The target is 2,5-didehydrogluconate reductase from Pseudomonadota.

Target sequence: MTLTTQHFGVNIPVLGFGTWQLKGDDAHRCVEAALNAGYRHIDTAQAYENEQFVGRGLRDSGLKRNDYFLTTKVWTSAFHEDDLQESVRQSLSRLGVDDVDLLLLHWPNDEVPLEETITALNDARDLGLTRHIGVSNFPSAQFDEAVKLSRAPILCNQVEYHPMIDQSVLLENANAHGSALTAYCPLAQGKVFQNETIRDIAERHGKSPAQIVMRWFIQQPNVIAIPRSSSEAHIQSNNDIHDFALEPDDMARITELKSLNQRIVDPDFAPDWDMPLAA

Starting minibinder: MPSRSSASLERIRRLVRLLRKAVRSDSNNGDDSDFSLARMLERFRENNPDFTEEQFIELQRLLRS

Predicted starting complex, target first:
């Protein structure tokens, strides 16, 4: 069973498989394992240099094109008019598909006027290279402006989100526009496994810490999570989260960990991030 | 009242330019350009149901010119 969230009439599986840092045969094998385990949402990007292997995994799964939700992302060097469409055609060729479900701007790029990039993104949709469009790593003011500039709905903002970062501003921001928030690094690169609150809850449920965090995500409205793993066992267990529920007190205990506010992904070209609410 | 047709025409002209560029890319790979264009126009129609018949005819006219 695939749980979805609906935005602008589009049903998006709330649990996707992230492919960052999966290369070559690992990307191919892990995507196929994820689809066999029941994932129906696959996330990649031009910058991951794995799109051709992700595409092989999709083809070898035997699923039809409309049985899964496929996301890729345009790297910032291709944000100019015309360059964006050409880069996406190359992505489609590597993936072996005629379109993707969702195309994201991977990061904001201050060197290209946002209006130019959003126009190019909408043109890619109009041309049928992607069914839907969205953004990634946009702070709230830039997300507001992207929505204002866009003719088609901005389906989501994909950002670093896990129990130990405060994303209350961007959660509220996306919800205000009817968009989803997609969590990358949802397990904080394994840091959640050492947290005593998460371990305590996991012990009480007879689940792993990863399963507790994944359950916490799918119990949040309008949130999508895209865990990555190179272990078939973890790919399976990260999706084996539908036989239990977290009580409101446990949800609140996990949500309070945001006060740690520990950002992991912050490259030199990252935007200025929002300040936490009520600091 | 501001003219909606001038904004629509600008979008149509931009899309024509982008479609022409895509066809040229396929032709450089040895593909039949008429077949490639027909496929692209079919996809375009599916993705833009809000285009009126007249707007689609204008798009096709501009592609041929």
């Amino acid at each position: 069973m695939t749980l979805t969230t609906q935005h602008f009439g589009v049903n998006i599986p709330v649990l996707g498989f992230g492919t960052w840092q999966l290369k070559g045969d690992d990307a191919h094998r892990c995507v196929e394992a994820a689809l066999n385990a029941g994932y129906r949402h696959i996330d990649t990007a031009q910058a991951y240099e794995n799109e051709q292997f992700v595409g092989r995994g999709l083809r070898d799964s035997g699923l039809k094109r409309n049985d899964y939700f496929l996301t890729t992302k345009v790297w910032t060097s291709a944000f100019h008019e015309d360059d964006l469409q050409e880069s996406v055609r190359q992505s489609l060729s590597r993936l072996g598909v005629d379109d993707v479900d969702l195309l994201l701007l991977h990061w904001p790029n201050d060197e290209v006027p946002l209006e130019e990039t959003i126009t190019a993104l909408n043109d890619a949709r109009d041309l049928g290279l992607t069914r839907h469009i969205g953004v990634s790593n946009f702070p709230s003011a830039q997300f507001d402006e992207a929505v204002k500039l866009s003719r088609a709905p901005i389906l989501c903002n994909q950002v670093e989100y896990h129990p130990m970062i405060d994303q209350s501003v961007l959660l509220e921001n996306a919800n205000a526009h009817g968009s989803a928030l997609t969590a990358y690094c949802p397990l904080a690169q394994g840091k959640v496994f050492q947290n005593e609150t998460i371990r305590d809850i996991a012990e009480r449920h007879g689940k792993s810490p990863a399963q507790i965090v994944m359950r916490w995500f799918i119990q949040q409205p309008n949130v999508i999570a895209i865990p990555r793993s190179s272990s078939e066992a973890h790919i399976q267990s990260n999706n084996d989260i539908h036989d239990f529920a977290l009580e409101p007190d446990d949800m609140a205990r996990i949500t309070e960990l945001k006060s740690l506010n520990q950002r992991i992904v912050d490259p030199d070209f990252a935007p200025d991030w929002d300040m936490p609410l009520a600091a | 009242m501001p003219s909606r047709s001038s904004a629509s025409l600008e979008r149509i002209r931009r899309l024509v330019r982008l479609l022409r560029k895509a066809v040229r890319s396929d032709s450089n790979n040895g593909d039949d350009s008429d077949f490639s264009l027909a496929r692209m126009l079919e996809r375009f129609r599916e993705n833009n149901p809000d285009f009126t018949e007249e707007q689609f005819i204008e798009l096709q006219r501009l592609l041929r010119s």

Every structure and every effect on binding described here is a computed prediction about the interface, not a measurement.

## Round 1: R11->K, R17->H, R43->K

Three binder arginines are replaced. On helix 1, R11 forms a salt bridge with target D126, and R17 with target E81 and D82. On helix 2, R43 pairs with target D99 and hydrogen-bonds to the backbone of G128.

The variant ranks far worse, so the starting design remains the baseline. No reliable bound structure emerges. Losing arginine's reach and multiple hydrogen-bond donors may matter, but no single substitution can be blamed.

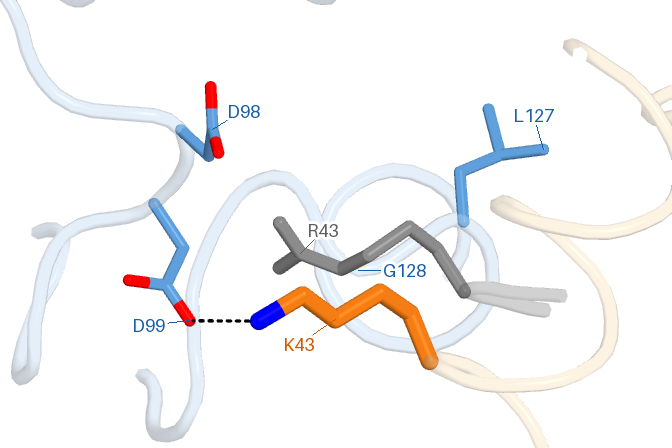
R43->K beside target D98, D99, L127 and G128, with the old side chain gray, the new one orange and target residues blue. In every panel, a dashed line is a polar contact in that particular model; the text follows the consensus of the predictions, so the two can differ.

## Round 2: N29->Q

N29, on binder helix 1, has no stable contact with the target.

Computed binding is essentially unchanged, and the baseline stays. Q29 finds no partner either. Binder A22 loses its contact with target R89, and binder R43 its salt bridge with D99, at no evident cost.

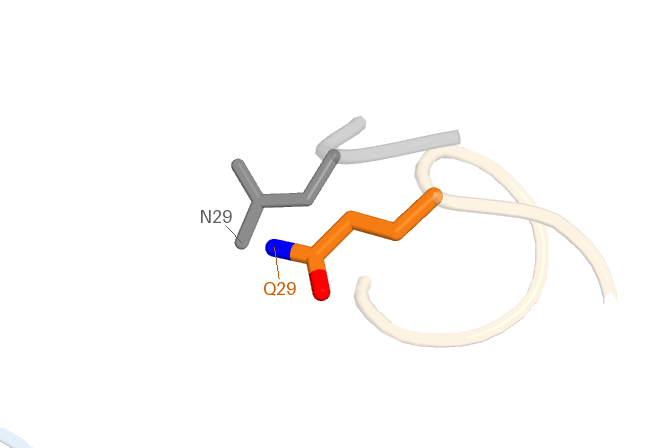
N29->Q, with no target residue close enough to draw.

## Round 3: F44->I

F44, on binder helix 2, rests against target D126.

The calculation favors isoleucine, and this becomes the baseline. I44 packs against target L127 instead. A branched aliphatic side chain probably fits a leucine better than the aromatic ring fits an aspartate.

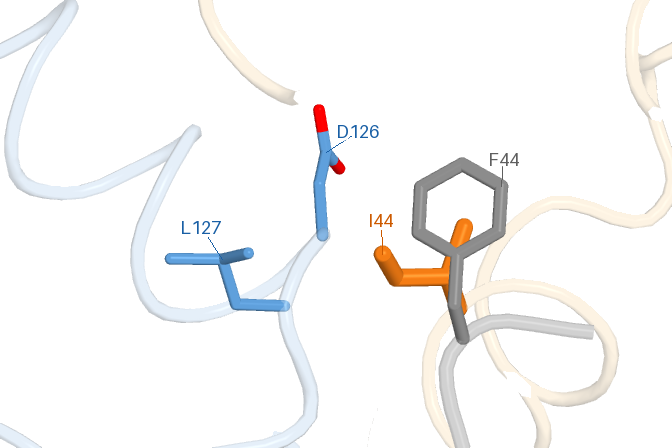
F44->I beside target D126 and L127.

## Round 4: R17->Y, R43->T, I44->H

In the baseline, binder R17 pairs with target E81 and D82, R43 pairs with target D98 and D99, and I44 lies against target L127.

The predicted loss is large, and the set is dropped. The binder cannot be placed with confidence. Removing two positive charges and a hydrophobic contact together plausibly leaves too little to anchor it.

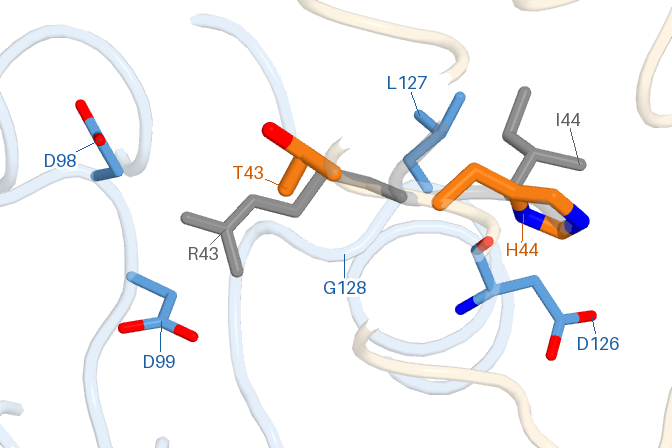
R43->T and I44->H beside target D98, D99, D126, L127 and G128.

## Round 5: R14->K, L19->K, M40->Q

On binder helix 1, R14 packs against target T119 and D123, forming a salt bridge with the latter, and L19 contacts target L127. M40, on helix 2, only grazes target R89 and L127.

This combination is inferior by the score and is not kept. K14 pairs with target E81 and D123, Q40 hydrogen-bonds to the L127 backbone, and K19 hardly reaches L127. Binder R17 loses target E81, and binder L18 loses Q85. The new polar contacts may not repay the lost packing.

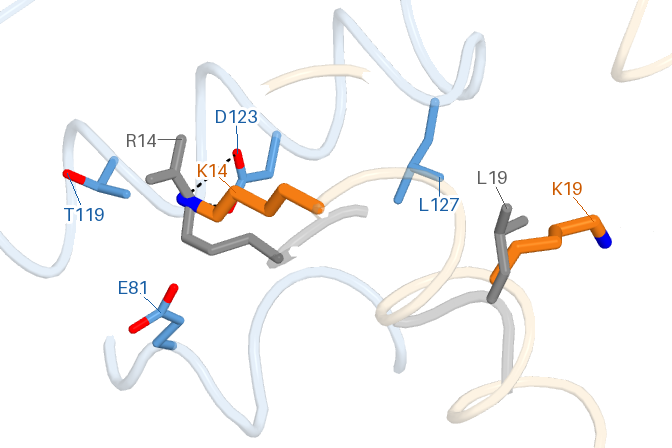
R14->K and L19->K beside target E81, T119, D123 and L127.

## Round 6: R14->A, R43->Q, N48->A

Binder R14 pairs with target D123, and R43 with target D98 and D99. N48, in the loop after binder helix 2, hydrogen-bonds to the backbone of target D126.

Computed binding falls sharply, and the baseline stands. The predicted placement is unreliable. Each helix gives up a charged anchor and the loop a hydrogen bond, so several causes are possible.

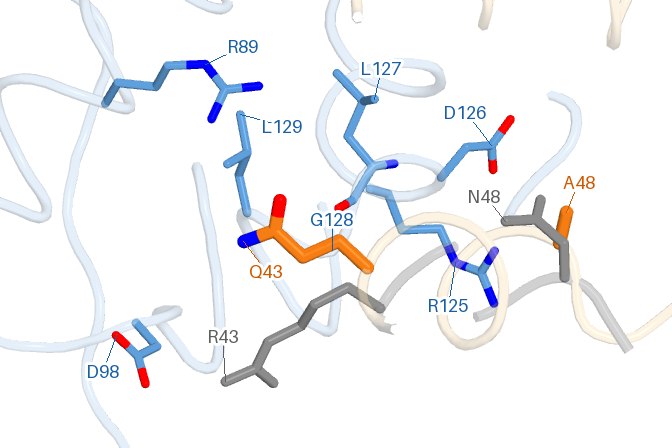
R43->Q and N48->A, overlaid on the baseline pose, near target D98, D126, L127 and G128.

## Round 7: F35->A

F35, on binder helix 2, makes no lasting contact with the target.

The variant ranks better and is the new baseline. A35 makes no such contact either, so the interface does not explain the result. Alanine's preference for helices may help.

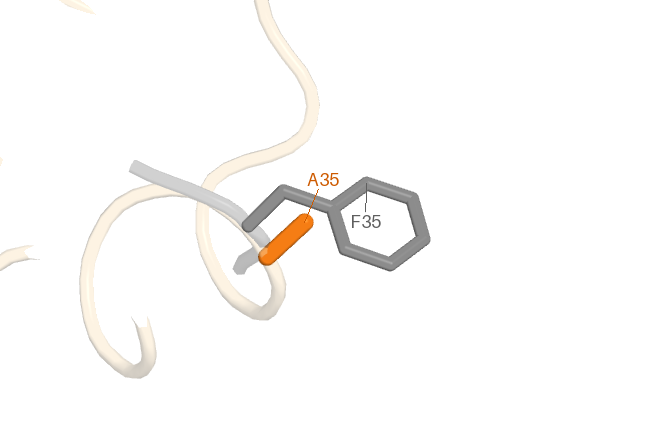
F35->A, with no target residue within drawing range.

## Round 8: L18->M

L18, on binder helix 1, sits among target D82, Q85, D123 and L127.

Methionine is disfavored by the calculation, so leucine stays. M18 retains Q85, D123 and L127 but loses D82, and binder R11 comes near the like-charged target R125. Branched leucine probably fills this site better than a flexible, unbranched chain.

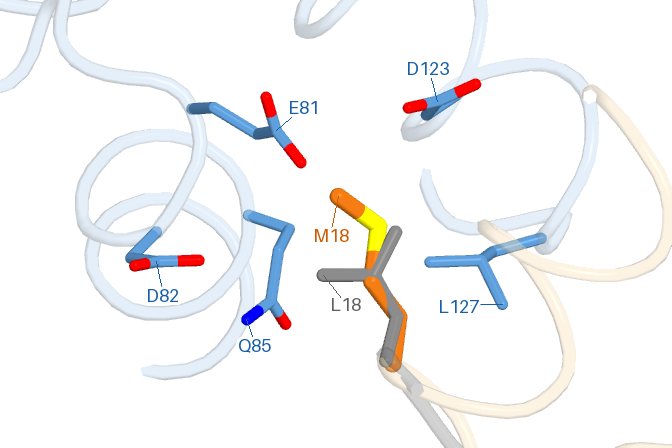
L18->M among target E81, D82, Q85, D123 and L127.

## Round 9: R14->Y

Binder R14 lies along target T119 and D123 and forms a salt bridge with D123.

The result is a large predicted loss, and tyrosine is discarded. There is no trustworthy pose to inspect. A rigid, neutral ring presumably cannot replace a flexible positive side chain beside this aspartate.

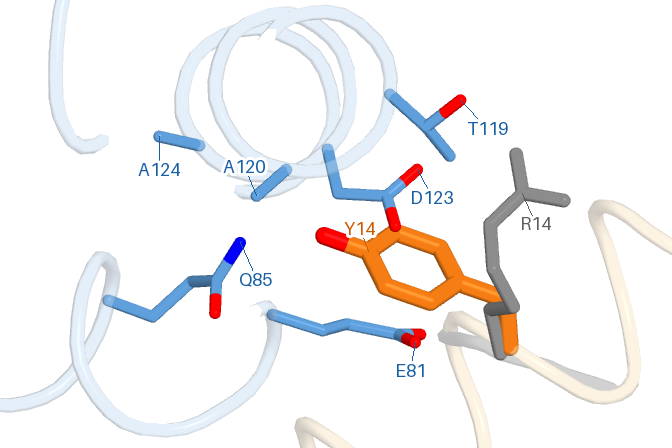
R14->Y, overlaid on the baseline pose, near target E81, Q85, T119 and D123.

## Round 10: I44->K

Binder I44 makes a hydrophobic contact with target L127.

Lysine ranks far worse, and I44 is retained. The complex is too uncertain to show new contacts. Although acidic residues lie nearby, this position appears to need a nonpolar partner for the target leucine.

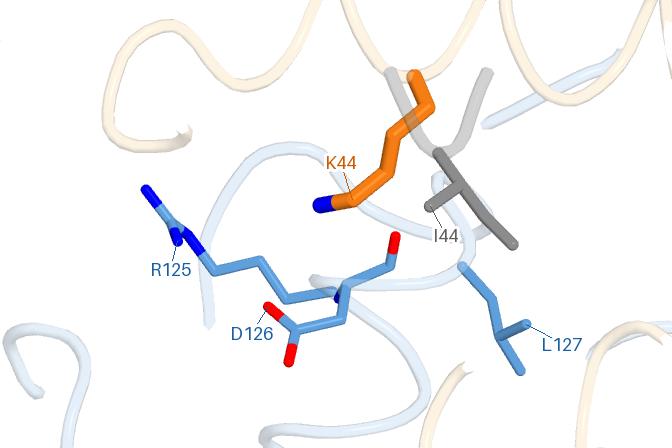
I44->K beside target R125, D126 and L127.

## Round 11: R17->Q

In the current baseline, binder R17 forms a salt bridge with target D82.

Computed binding goes down, and the substitution is dropped. Q17 has no steady partner, while binder R14 loses target T119 and binder L18 loses Q85. The charge pair likely helps seat this stretch of helix 1.

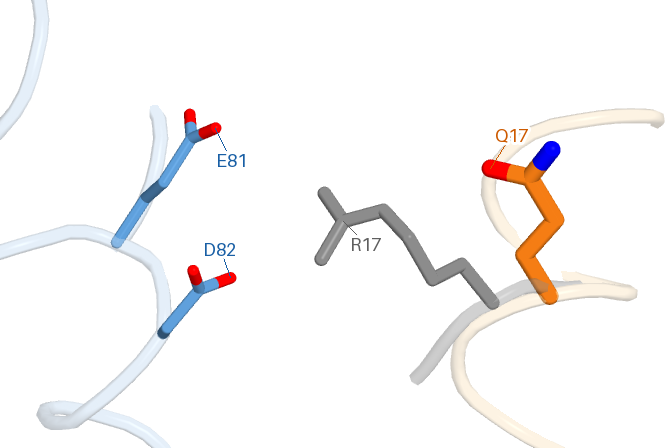
R17->Q beside target E81 and D82.

## Round 12: K21->A, D26->A, L37->E

On binder helix 1, K21 forms a salt bridge with target D82, and D26 with target R89. L37, on helix 2, has no regular target contact.

The set is superior by the score and becomes the baseline. None of the new residues holds a target contact. Binder L18 gains target E81, while binder L19 loses L127. The contacts do not account for the improvement, but both salt bridges are dispensable in this combination.

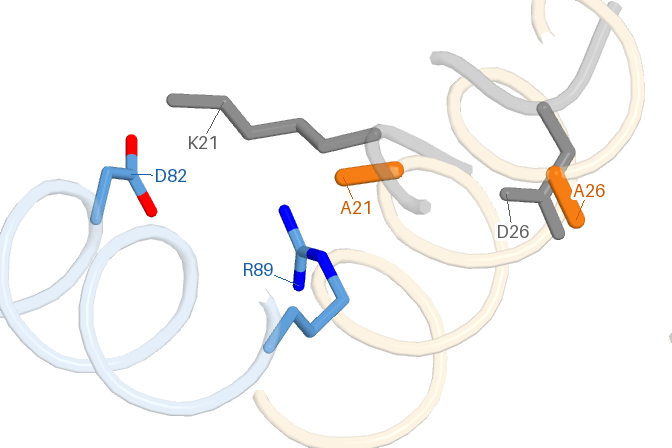
K21->A and D26->A beside target D82 and R89.

## Round 13: R14->K

This time binder R14, which packs against target T119 and D123 and pairs with D123, is the only residue changed.

The calculation strongly disfavors the variant, leaving the baseline in place. K14 forms salt bridges with target E81 and D123 but loses arginine's packing. Binder L18 also loses target E81, and binder A22 loses R89. Keeping the charge seems insufficient in this background, even with a new salt bridge from binder R39 to target D98.

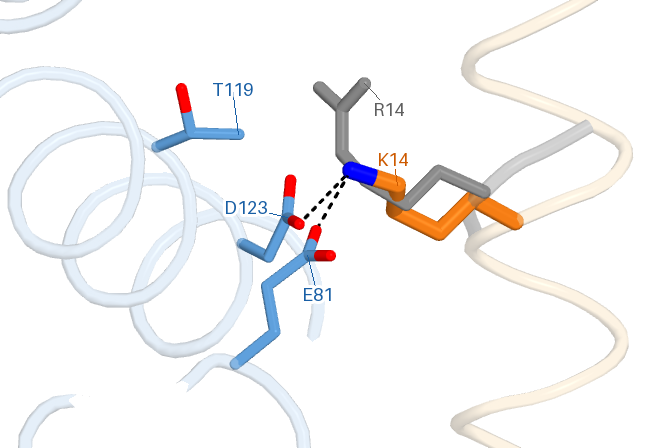
R14->K beside target E81, T119 and D123.

## Round 14: R14->K, D31->K, S33->P

Binder R14 again starts against target T119 and D123. D31, in the loop between the binder's helices, and S33, at the start of helix 2, have no persistent target contacts.

Together they give a predicted gain, and all three enter the baseline. K14 pairs with target E81 and D123 as before, and K31 forms a salt bridge with target D98. Binder L19 regains target L127, S25 meets target R89, and N29 hydrogen-bonds to target S93.

Since R14->K alone ranks far worse, the other two substitutions apparently more than compensate. K31 brings a complementary charge, and P33, which has no target contact, may stiffen the start of the helix. Their contributions cannot be separated.

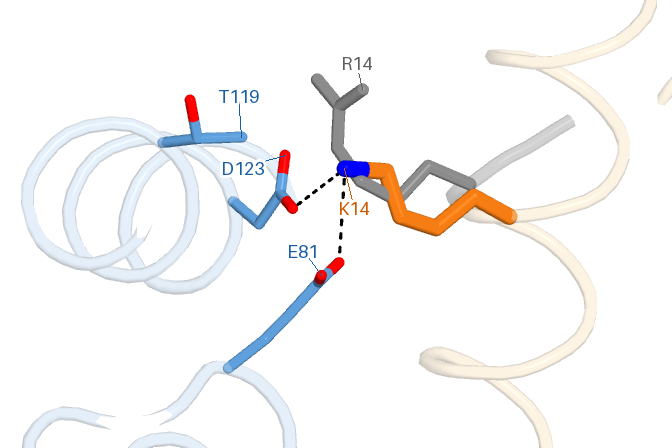
R14->K with target E81, T119 and D123.

## Round 15: A22->T, R39->Y, N48->R

Binder A22, on helix 1, brushes target R89 and L129. R39, on helix 2, pairs with target D98, and loop residue N48 lightly touches target D126 and R151.

The variant ranks worse and is set aside. T22 packs against target R89, and Y39 hydrogen-bonds to D99. R48 pairs with target D126 but lies near the positive R151. That repulsion may contribute, as may the loss of the salt bridges from binder positions 39 and 43 to target D98 and D99.

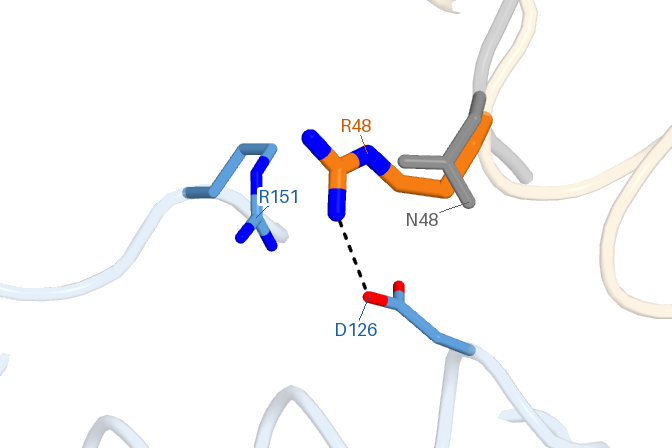
N48->R beside target D126 and R151.

## Round 16: K14->Y, R17->Y, R43->H

All three binder residues form salt bridges: K14 with target E81 and D123, R17 with D82, and R43 with D99.

Computed binding drops steeply, so none is carried forward. Y14 hydrogen-bonds to target E81 and D82, Y17 scarcely reaches D82, and H43 rests on target L127 and G128. Largely neutral rings appear to be poor replacements for these charge pairs.

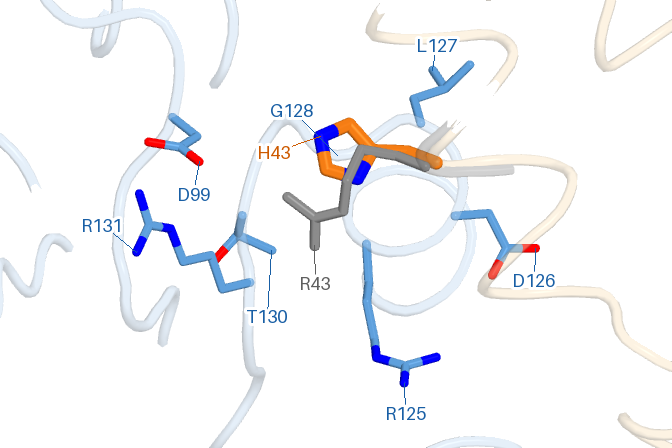
R43->H near target D99, L127, G128 and R131.

## Round 17: L18->G

Binder L18 packs against target Q85, D123 and L127.

Glycine is far inferior by the score, and L18 stays. G18 makes only glancing contact with Q85 and L127. Binder R17, L19 and I44 lose contacts with target D82, L127 and D126, respectively. Removing the side chain probably leaves a gap, and glycine may also loosen the helix.

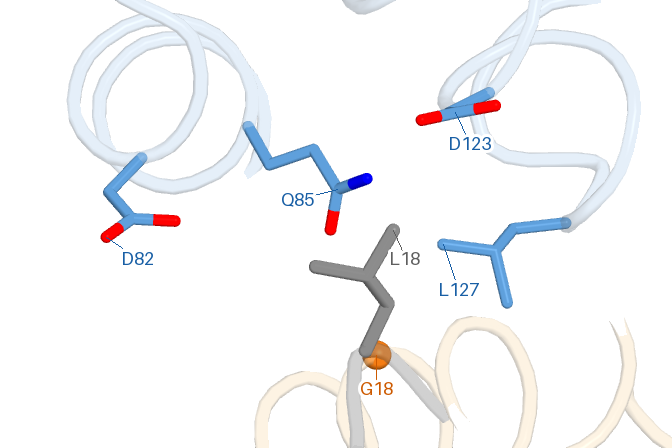
L18->G among target D82, Q85, D123 and L127.

## What the predictions favor

The best design comes from round 14. It ranks far better than the start, has a confidently predicted interface, and carries R14->K, K21->A, D26->A, D31->K, S33->P, F35->A, L37->E and F44->I.

Final sequence: MPSRSSASLERIRKLVRLLRAAVRSASNNGKDPDASEARMLERIRENNPDFTEEQFIELQRLLRS

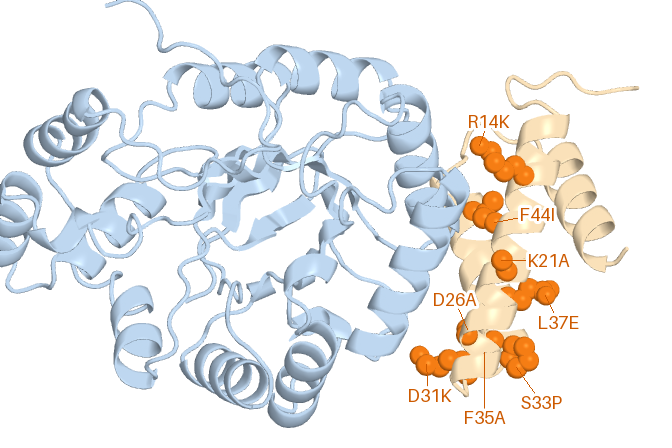
The final complex, with the target pale blue, the binder pale orange and side chains that differ from the start as orange spheres.

The predictions favor a small hydrophobic center around target L127, supplied by binder L18, L19 and I44. Leucine at 18 and isoleucine at 44 are the best supported choices.

Around this center, the target's acidic residues call for long, positive side chains. Binder R11 meets target D126, K14 meets E81 and D123, and R17 meets D82. Binder K31 and R39 pair with target D98, and R43 with D99. Arginine and lysine are not freely interchangeable: lysine at 14 is favored only alongside K31 and P33. Every variant replacing R43 ranks far worse, though that position is never changed alone.

Hydrogen bonds complete the modelled interface, from binder N29 to target S93, and from binder N47 and the I44 backbone to the target backbone at R125 and D126.

The calculations argue against neutral residues at binder positions 14 and 17, methionine or glycine at 18, and lysine at 44. Added positive charge near target R151 also deserves caution.